An antibody Fv against a RelE/ParE family toxin, one mutant at a time

Let's begin with an arginine. It sits in a helix of our target, a type II toxin-antitoxin system RelE/ParE family toxin from Acidobacteriota, and both chains of our starting antibody Fv reach for it. Every structure here is a prediction, and every outcome comes from comparing modelled interfaces rather than from measurement.

Here is the target: MRRLFLLTPEAKSDLEQILLDIAEDSPDTAERLRQEFYEGLQSLGRLPGIGHYHDELLSRKYRFWNFYSYVVAYVWEARPIQVISVVHGARDLAVFFNLRVGQDT

And here is the starting Fv: VH: EVQLVESGGGLVQPGGSLRLSCAASGFTLRFAFNSWVRQAPGKGLEWVATIIIFSGNTYYLDSVKGRFTISRDSSKNTLYLQMNSLRAEDTAVYYCAPLPFKDDDYWGQGTLVTVSS VL: DIQMTQSPSSLSASVGDRVTITCKASQNISQNLAWYQQKPGKAPKTLIYLANSLETGVPSRFSGSGSGTDFTLTISSLQPEDFATYFCLQTESFPFTFGQGTKVEIK

Antibody residues carry H: or L: for the heavy or light chain, numbered sequentially along each; unprefixed residues are the target's. Our arginine is R46, held in salt bridges by H:D103 and L:E55. Nearby lie the hydrophobic L47 and I50, the acidic E36 and E39, and an aromatic stretch from W65 to Y68. Each mutant is built on, and compared with, the best design so far, which we call the baseline.

We start in the heavy chain, with F to M at position 31 and Y to R at position 59. H:F31, in CDR-H1, has no persistent contact, and H:Y59, in CDR-H2, just grazes the target's histidine 52. The pair is predicted to be tolerated, without gain, so the baseline stays. H:M31 lies against E36 and E39 and makes a backbone hydrogen bond to S43, while H:R59 finds no partner. H:F54 loses its backbone bond to Y68, perhaps offsetting the gains.

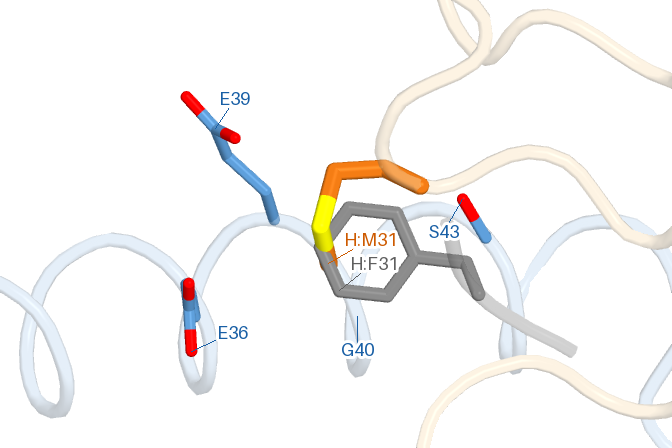
F to M at heavy position 31 near E36, E39 and S43, with the old side chain gray, the new one orange and target residues blue. Each close-up shows one of several predicted models, with close polar atoms joined by dashes; the text counts only contacts that most of the models share.

Next is P to A at heavy position 100, in CDR-H3, where the proline only brushes S43 and R46. This mutant is predicted to bind more tightly and becomes the baseline. H:A100 nestles against S43 and L47, and H:R30 gains contact with E36. Removing the proline ring probably lets the loop settle closer to the target.

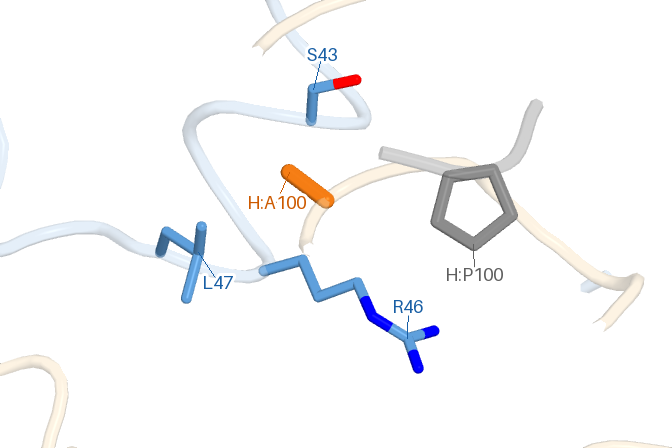
P to A at heavy position 100 beside S43, R46 and L47, with the old binder laid onto the new pose.

In CDR-L1 we try Q to N at light position 31, whose glutamine hydrogen-bonds to R79. The mutant ranks lower and is dropped. H-bonding to R79 survives, and L:N32 joins in, but L:L50 slips off R79, H:A100 off S43 and H:R30 off E36. The shorter amide may pull the Fv into a less favorable position.

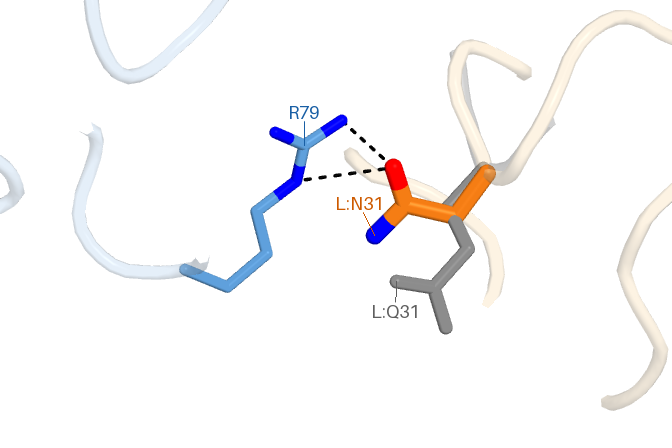
Q to N at light position 31, with R79.

Now take F to S at heavy position 101 with E to V at light position 92. In this baseline H:F101 merely skims R46, while L:E92, in CDR-L3, forms a salt bridge with R63 and rests against W76. Together they outperform the baseline in silico, and both are carried forward. H:S101 still skims R46; L:V92 keeps the W76 contact and hydrogen-bonds to R63 through its backbone, and H:R30 eases off E36. Valine may suit the tryptophan, or serine may relieve crowding, but we cannot divide the credit.

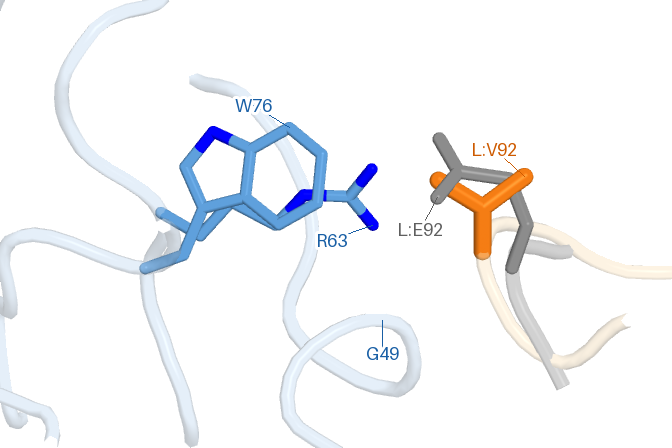
E to V at light position 92, with G49, R63 and W76.

Back in CDR-H1, the edit is F to L at heavy position 33, where the ring covers S43, L44, L47 and I50. The ranking hardly moves, and we keep phenylalanine. Leucine reaches only L47 and I50, H:F31 leaves E39, and H:R30 switches its salt bridge from E36 to E39. Covering the hydrophobic pair may be enough.

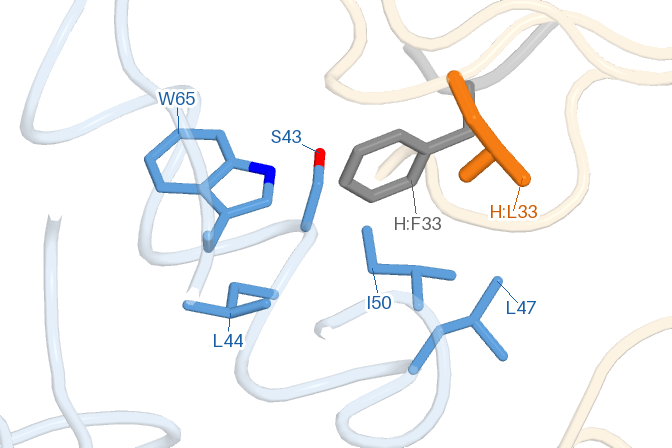
F to L at heavy position 33, among S43, L44, L47, I50 and W65.

The light chain then receives Y to T at position 49 and T to L at position 91. L:Y49, a framework residue, lies against L4 and R46, and L:T91, in CDR-L3, touches L47. The combination is predicted to be severely damaging and is discarded. No reliable complex emerges, so there are no new contacts to read. Losing the ring, crowding L47, or both could be responsible.

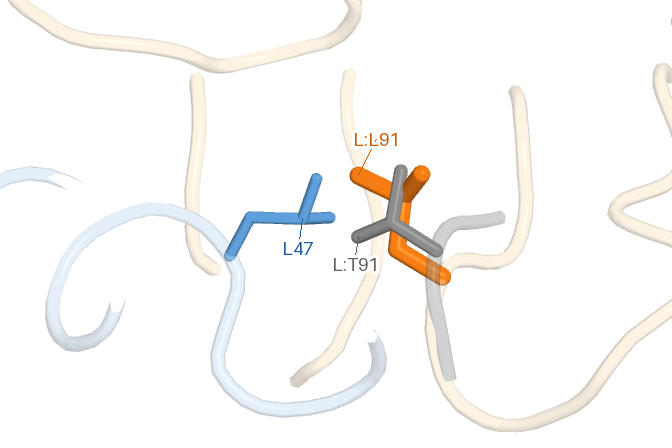
T to L at light position 91, with L47.

What about V to T at light position 92, which contacts W76 and bonds to R63 through its backbone? The edit is predicted to be neutral, and valine stays. Threonine makes the same contacts, as we might expect from its similar branched shape.

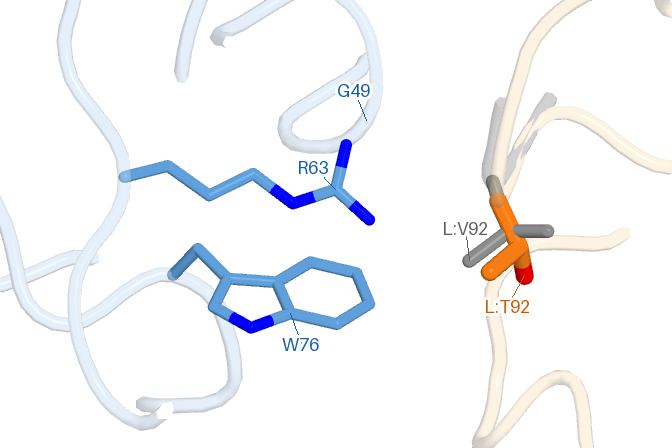
V to T at light position 92, with G49, R63 and W76.

We turn to R to Y at heavy position 30, the CDR-H1 arginine paired with E36. This mutant ranks level with the baseline and is not adopted. The tyrosine makes no lasting contact, so the salt bridge appears to contribute little.

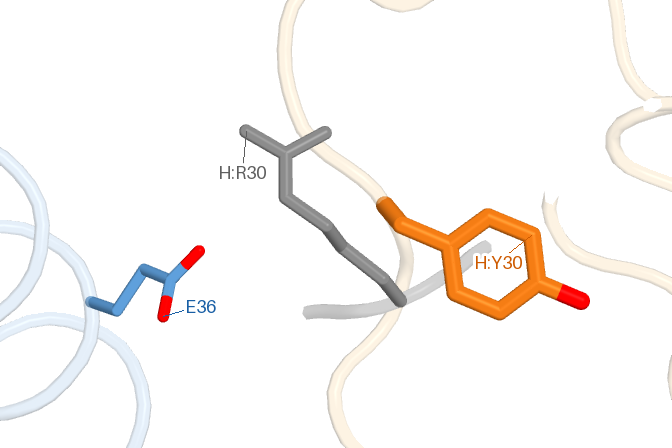
R to Y at heavy position 30, with E36.

Another mutant combines F to L at heavy position 54 with L to T at light position 50. H:F54, in CDR-H2, sits against E36, W65, F67 and Y68, with a backbone bond to Y68. L:L50, in CDR-L2, contacts R46, P48 and R79, with a backbone bond to R79. The pair ranks far lower and is set aside. The prediction cannot place this Fv with confidence. Both edits shrink well-surrounded hydrophobic side chains, and either could account for the loss.

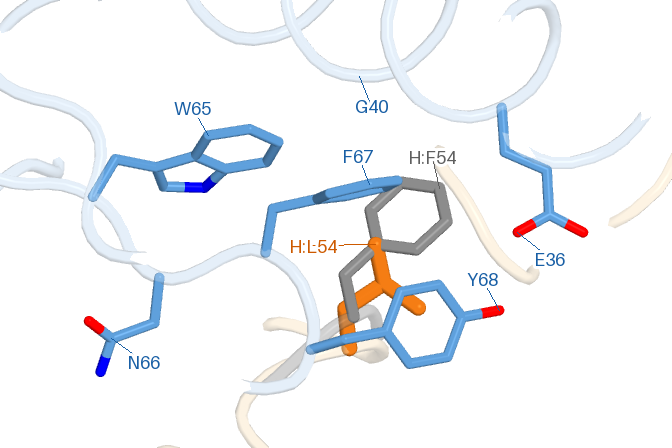
F to L at heavy position 54, with E36, W65, F67 and Y68.

Within CDR-L3 we make T to V at light position 91 and F to Y at light position 96. L:T91 touches L47, and L:F96 lightly brushes L47 and I50. Predicted binding is much weaker, so neither is kept. The contacts look unchanged and do not explain the drop. One edit removes a hydroxyl and the other adds one, which might matter beside a hydrophobic patch.

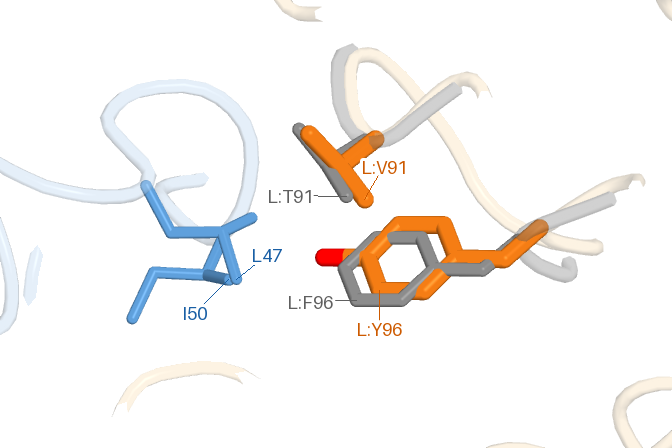
T to V at light position 91 and F to Y at light position 96, with L47 and I50.

R to Y at heavy position 30 returns, alongside F to W at light position 94. The arginine pairs with E36, and L:F94, in CDR-L3, leans on I50. In silico the mutant performs about as well as the baseline, which stands. H:Y30 now touches E36, H:F31 loses E39, and L:W94 still meets I50. There seems to be room for a larger ring, but no evident reward.

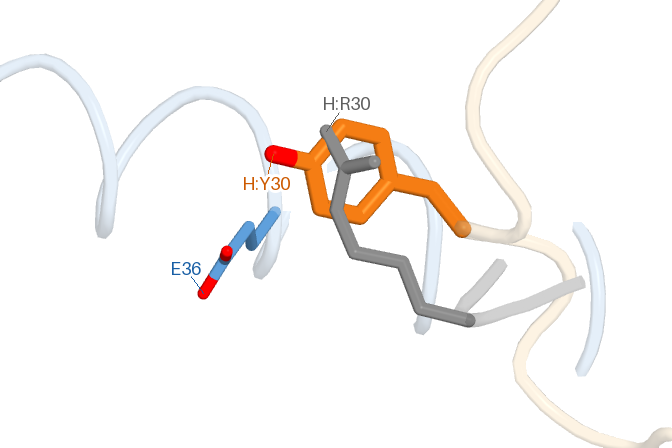
R to Y at heavy position 30, here in the double mutant, with E36.

Consider N to F at light position 32 with T to L at light position 91. L:N32, in CDR-L1, has glancing contacts with P48, G49 and W76, and L:T91 meets L47. This mutant underperforms badly in silico and is dropped. Its binding mode is too uncertain to interpret, though both edits add bulk and may overfill the space.

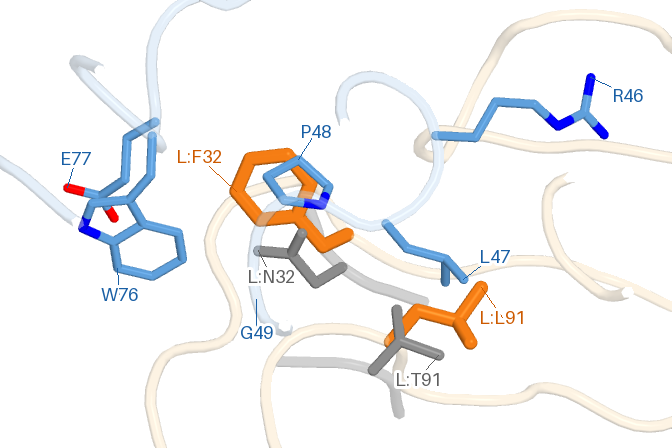
N to F at light position 32 and T to L at light position 91, with R46, L47, P48, G49 and W76.

Now R to Y at heavy position 30 joins Y to T at light position 49, replacing the partner of E36 and the ring against L4 and R46. The mutant is predicted to bind far more weakly, and the baseline holds. H:Y30 touches E39, while L:T49 loses L4 and scarcely reaches R46. Since the heavy edit is tolerated alone, the missing L:Y49 ring is the likely cause.

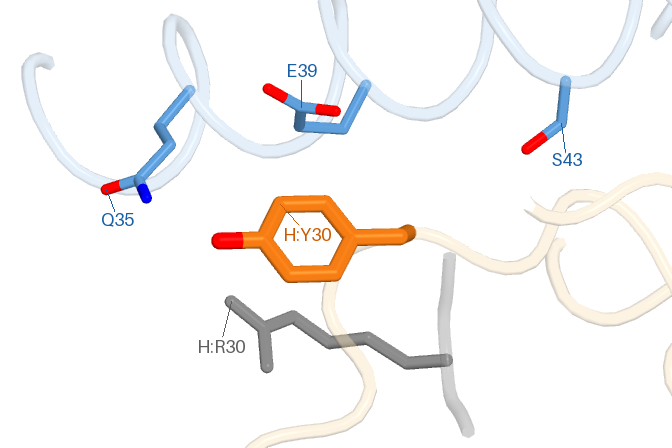
R to Y at heavy position 30 near Q35, E39 and S43, with the old binder laid onto the new pose.

In the heavy chain we try F to N at position 31 and I to G at position 53. By now H:F31 lies against E36 and E39, with a backbone bond to S43, while H:I53, in CDR-H2, has no regular partner. The pair is predicted to be advantageous and becomes the baseline. H:N31 hydrogen-bonds to E39, H:G53 grazes W65 and N66, and H:I52 reaches I50. H:A100 gives up L47 but gains a backbone bond to R46, and H:S101 gains one to S43. Shedding bulk may let the loops reseat, though neither edit is tested alone.

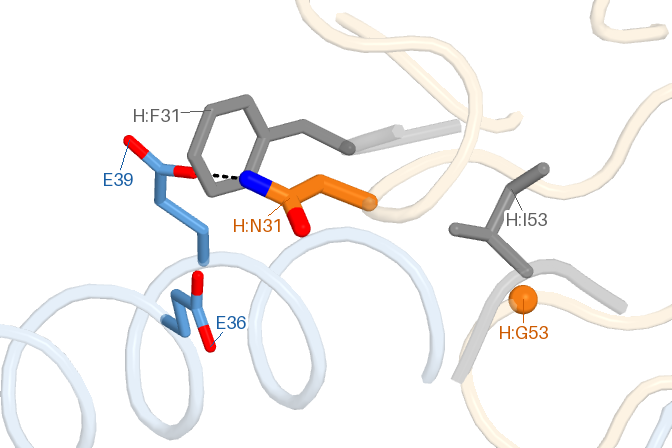
F to N at heavy position 31 and I to G at heavy position 53, with E36 and E39.

Then come I to M at heavy position 52 and K to E at heavy position 102. H:I52 contacts I50, and the backbone of H:K102, in CDR-H3, bonds to R46. The mutant ranks lower, so both are left behind. H:M52 keeps I50, H:E102 bonds to Q42 instead, and H:A100 regains L47. But the backbone bonds of H:A100 and H:S101 vanish, along with the H:D103 salt bridge to R46. A disturbed CDR-H3 is a plausible reason, though either edit may contribute.

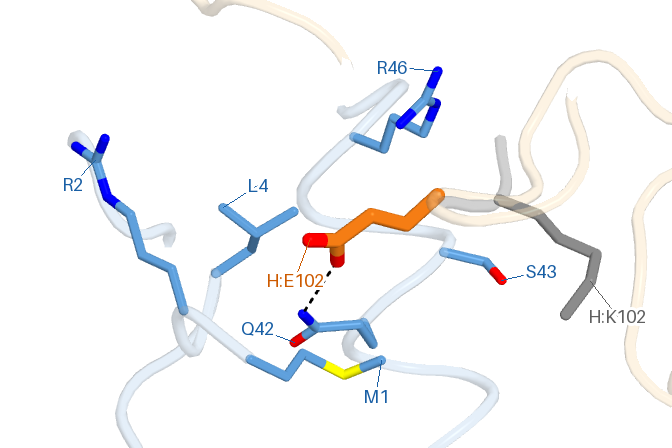
K to E at heavy position 102, with Q42, S43 and R46.

In CDR-L3 we try S to D at light position 93, where serine has no consistent contact. Predicted binding is essentially unchanged, and serine stays. L:D93 forms a salt bridge with R63, but the cost of stripping water from the charges may cancel its benefit.

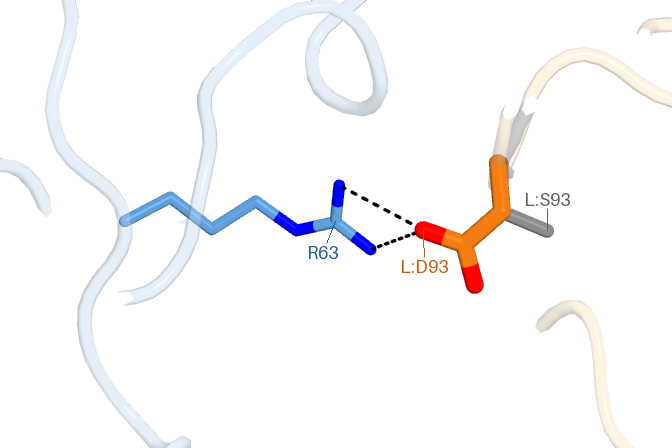
S to D at light position 93, with R63.

The best design therefore carries H:N31, H:G53, H:A100, H:S101 and L:V92. It ranks far higher than the start, with a confidently predicted interface.

Its sequence is: VH: EVQLVESGGGLVQPGGSLRLSCAASGFTLRNAFNSWVRQAPGKGLEWVATIIGFSGNTYYLDSVKGRFTISRDSSKNTLYLQMNSLRAEDTAVYYCAPLASKDDDYWGQGTLVTVSS VL: DIQMTQSPSSLSASVGDRVTITCKASQNISQNLAWYQQKPGKAPKTLIYLANSLETGVPSRFSGSGSGTDFTLTISSLQPEDFATYFCLQTVSFPFTFGQGTKVEIK

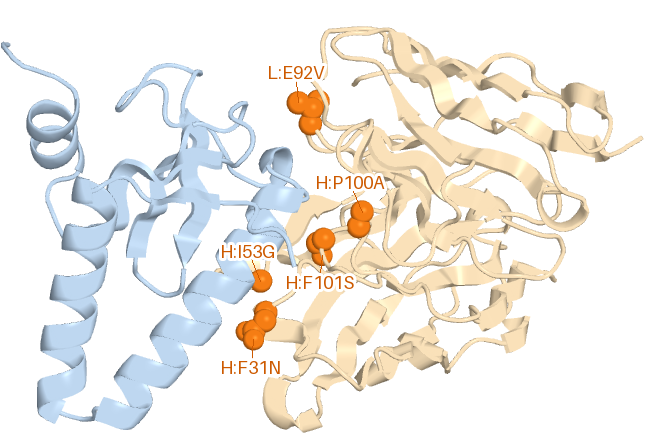
The final complex, with the target pale blue, the binder pale orange and the side chains that differ from the start as orange spheres.

So what does this target want? The predictions favor surrounding R46 with acids at H:D103 and L:E55, backbone bonds from CDR-H3 and, with the clearest support, the aromatic ring of L:Y49. They favor hydrophobic cover over L47 and I50, with phenylalanine or leucine at H:33 and a ring at L:94. Alanine is preferred to proline at H:100, and glutamine to asparagine at L:31, facing R79. A small branched residue suits L:92, beside W76, while H:N31, H:G53 and H:S101 are supported only as parts of pairs.

The predictions argue against shrinking L:Y49, and for caution with H:F54, L:L50, L:N32, L:T91, L:F96, H:I52 and H:K102, whose replacements all fare worse, though only in combination. Salt bridges to E36 or R63 earn little. In these models, close fit around the stretch from R46 to I50 seems to matter more than extra charge pairs around it.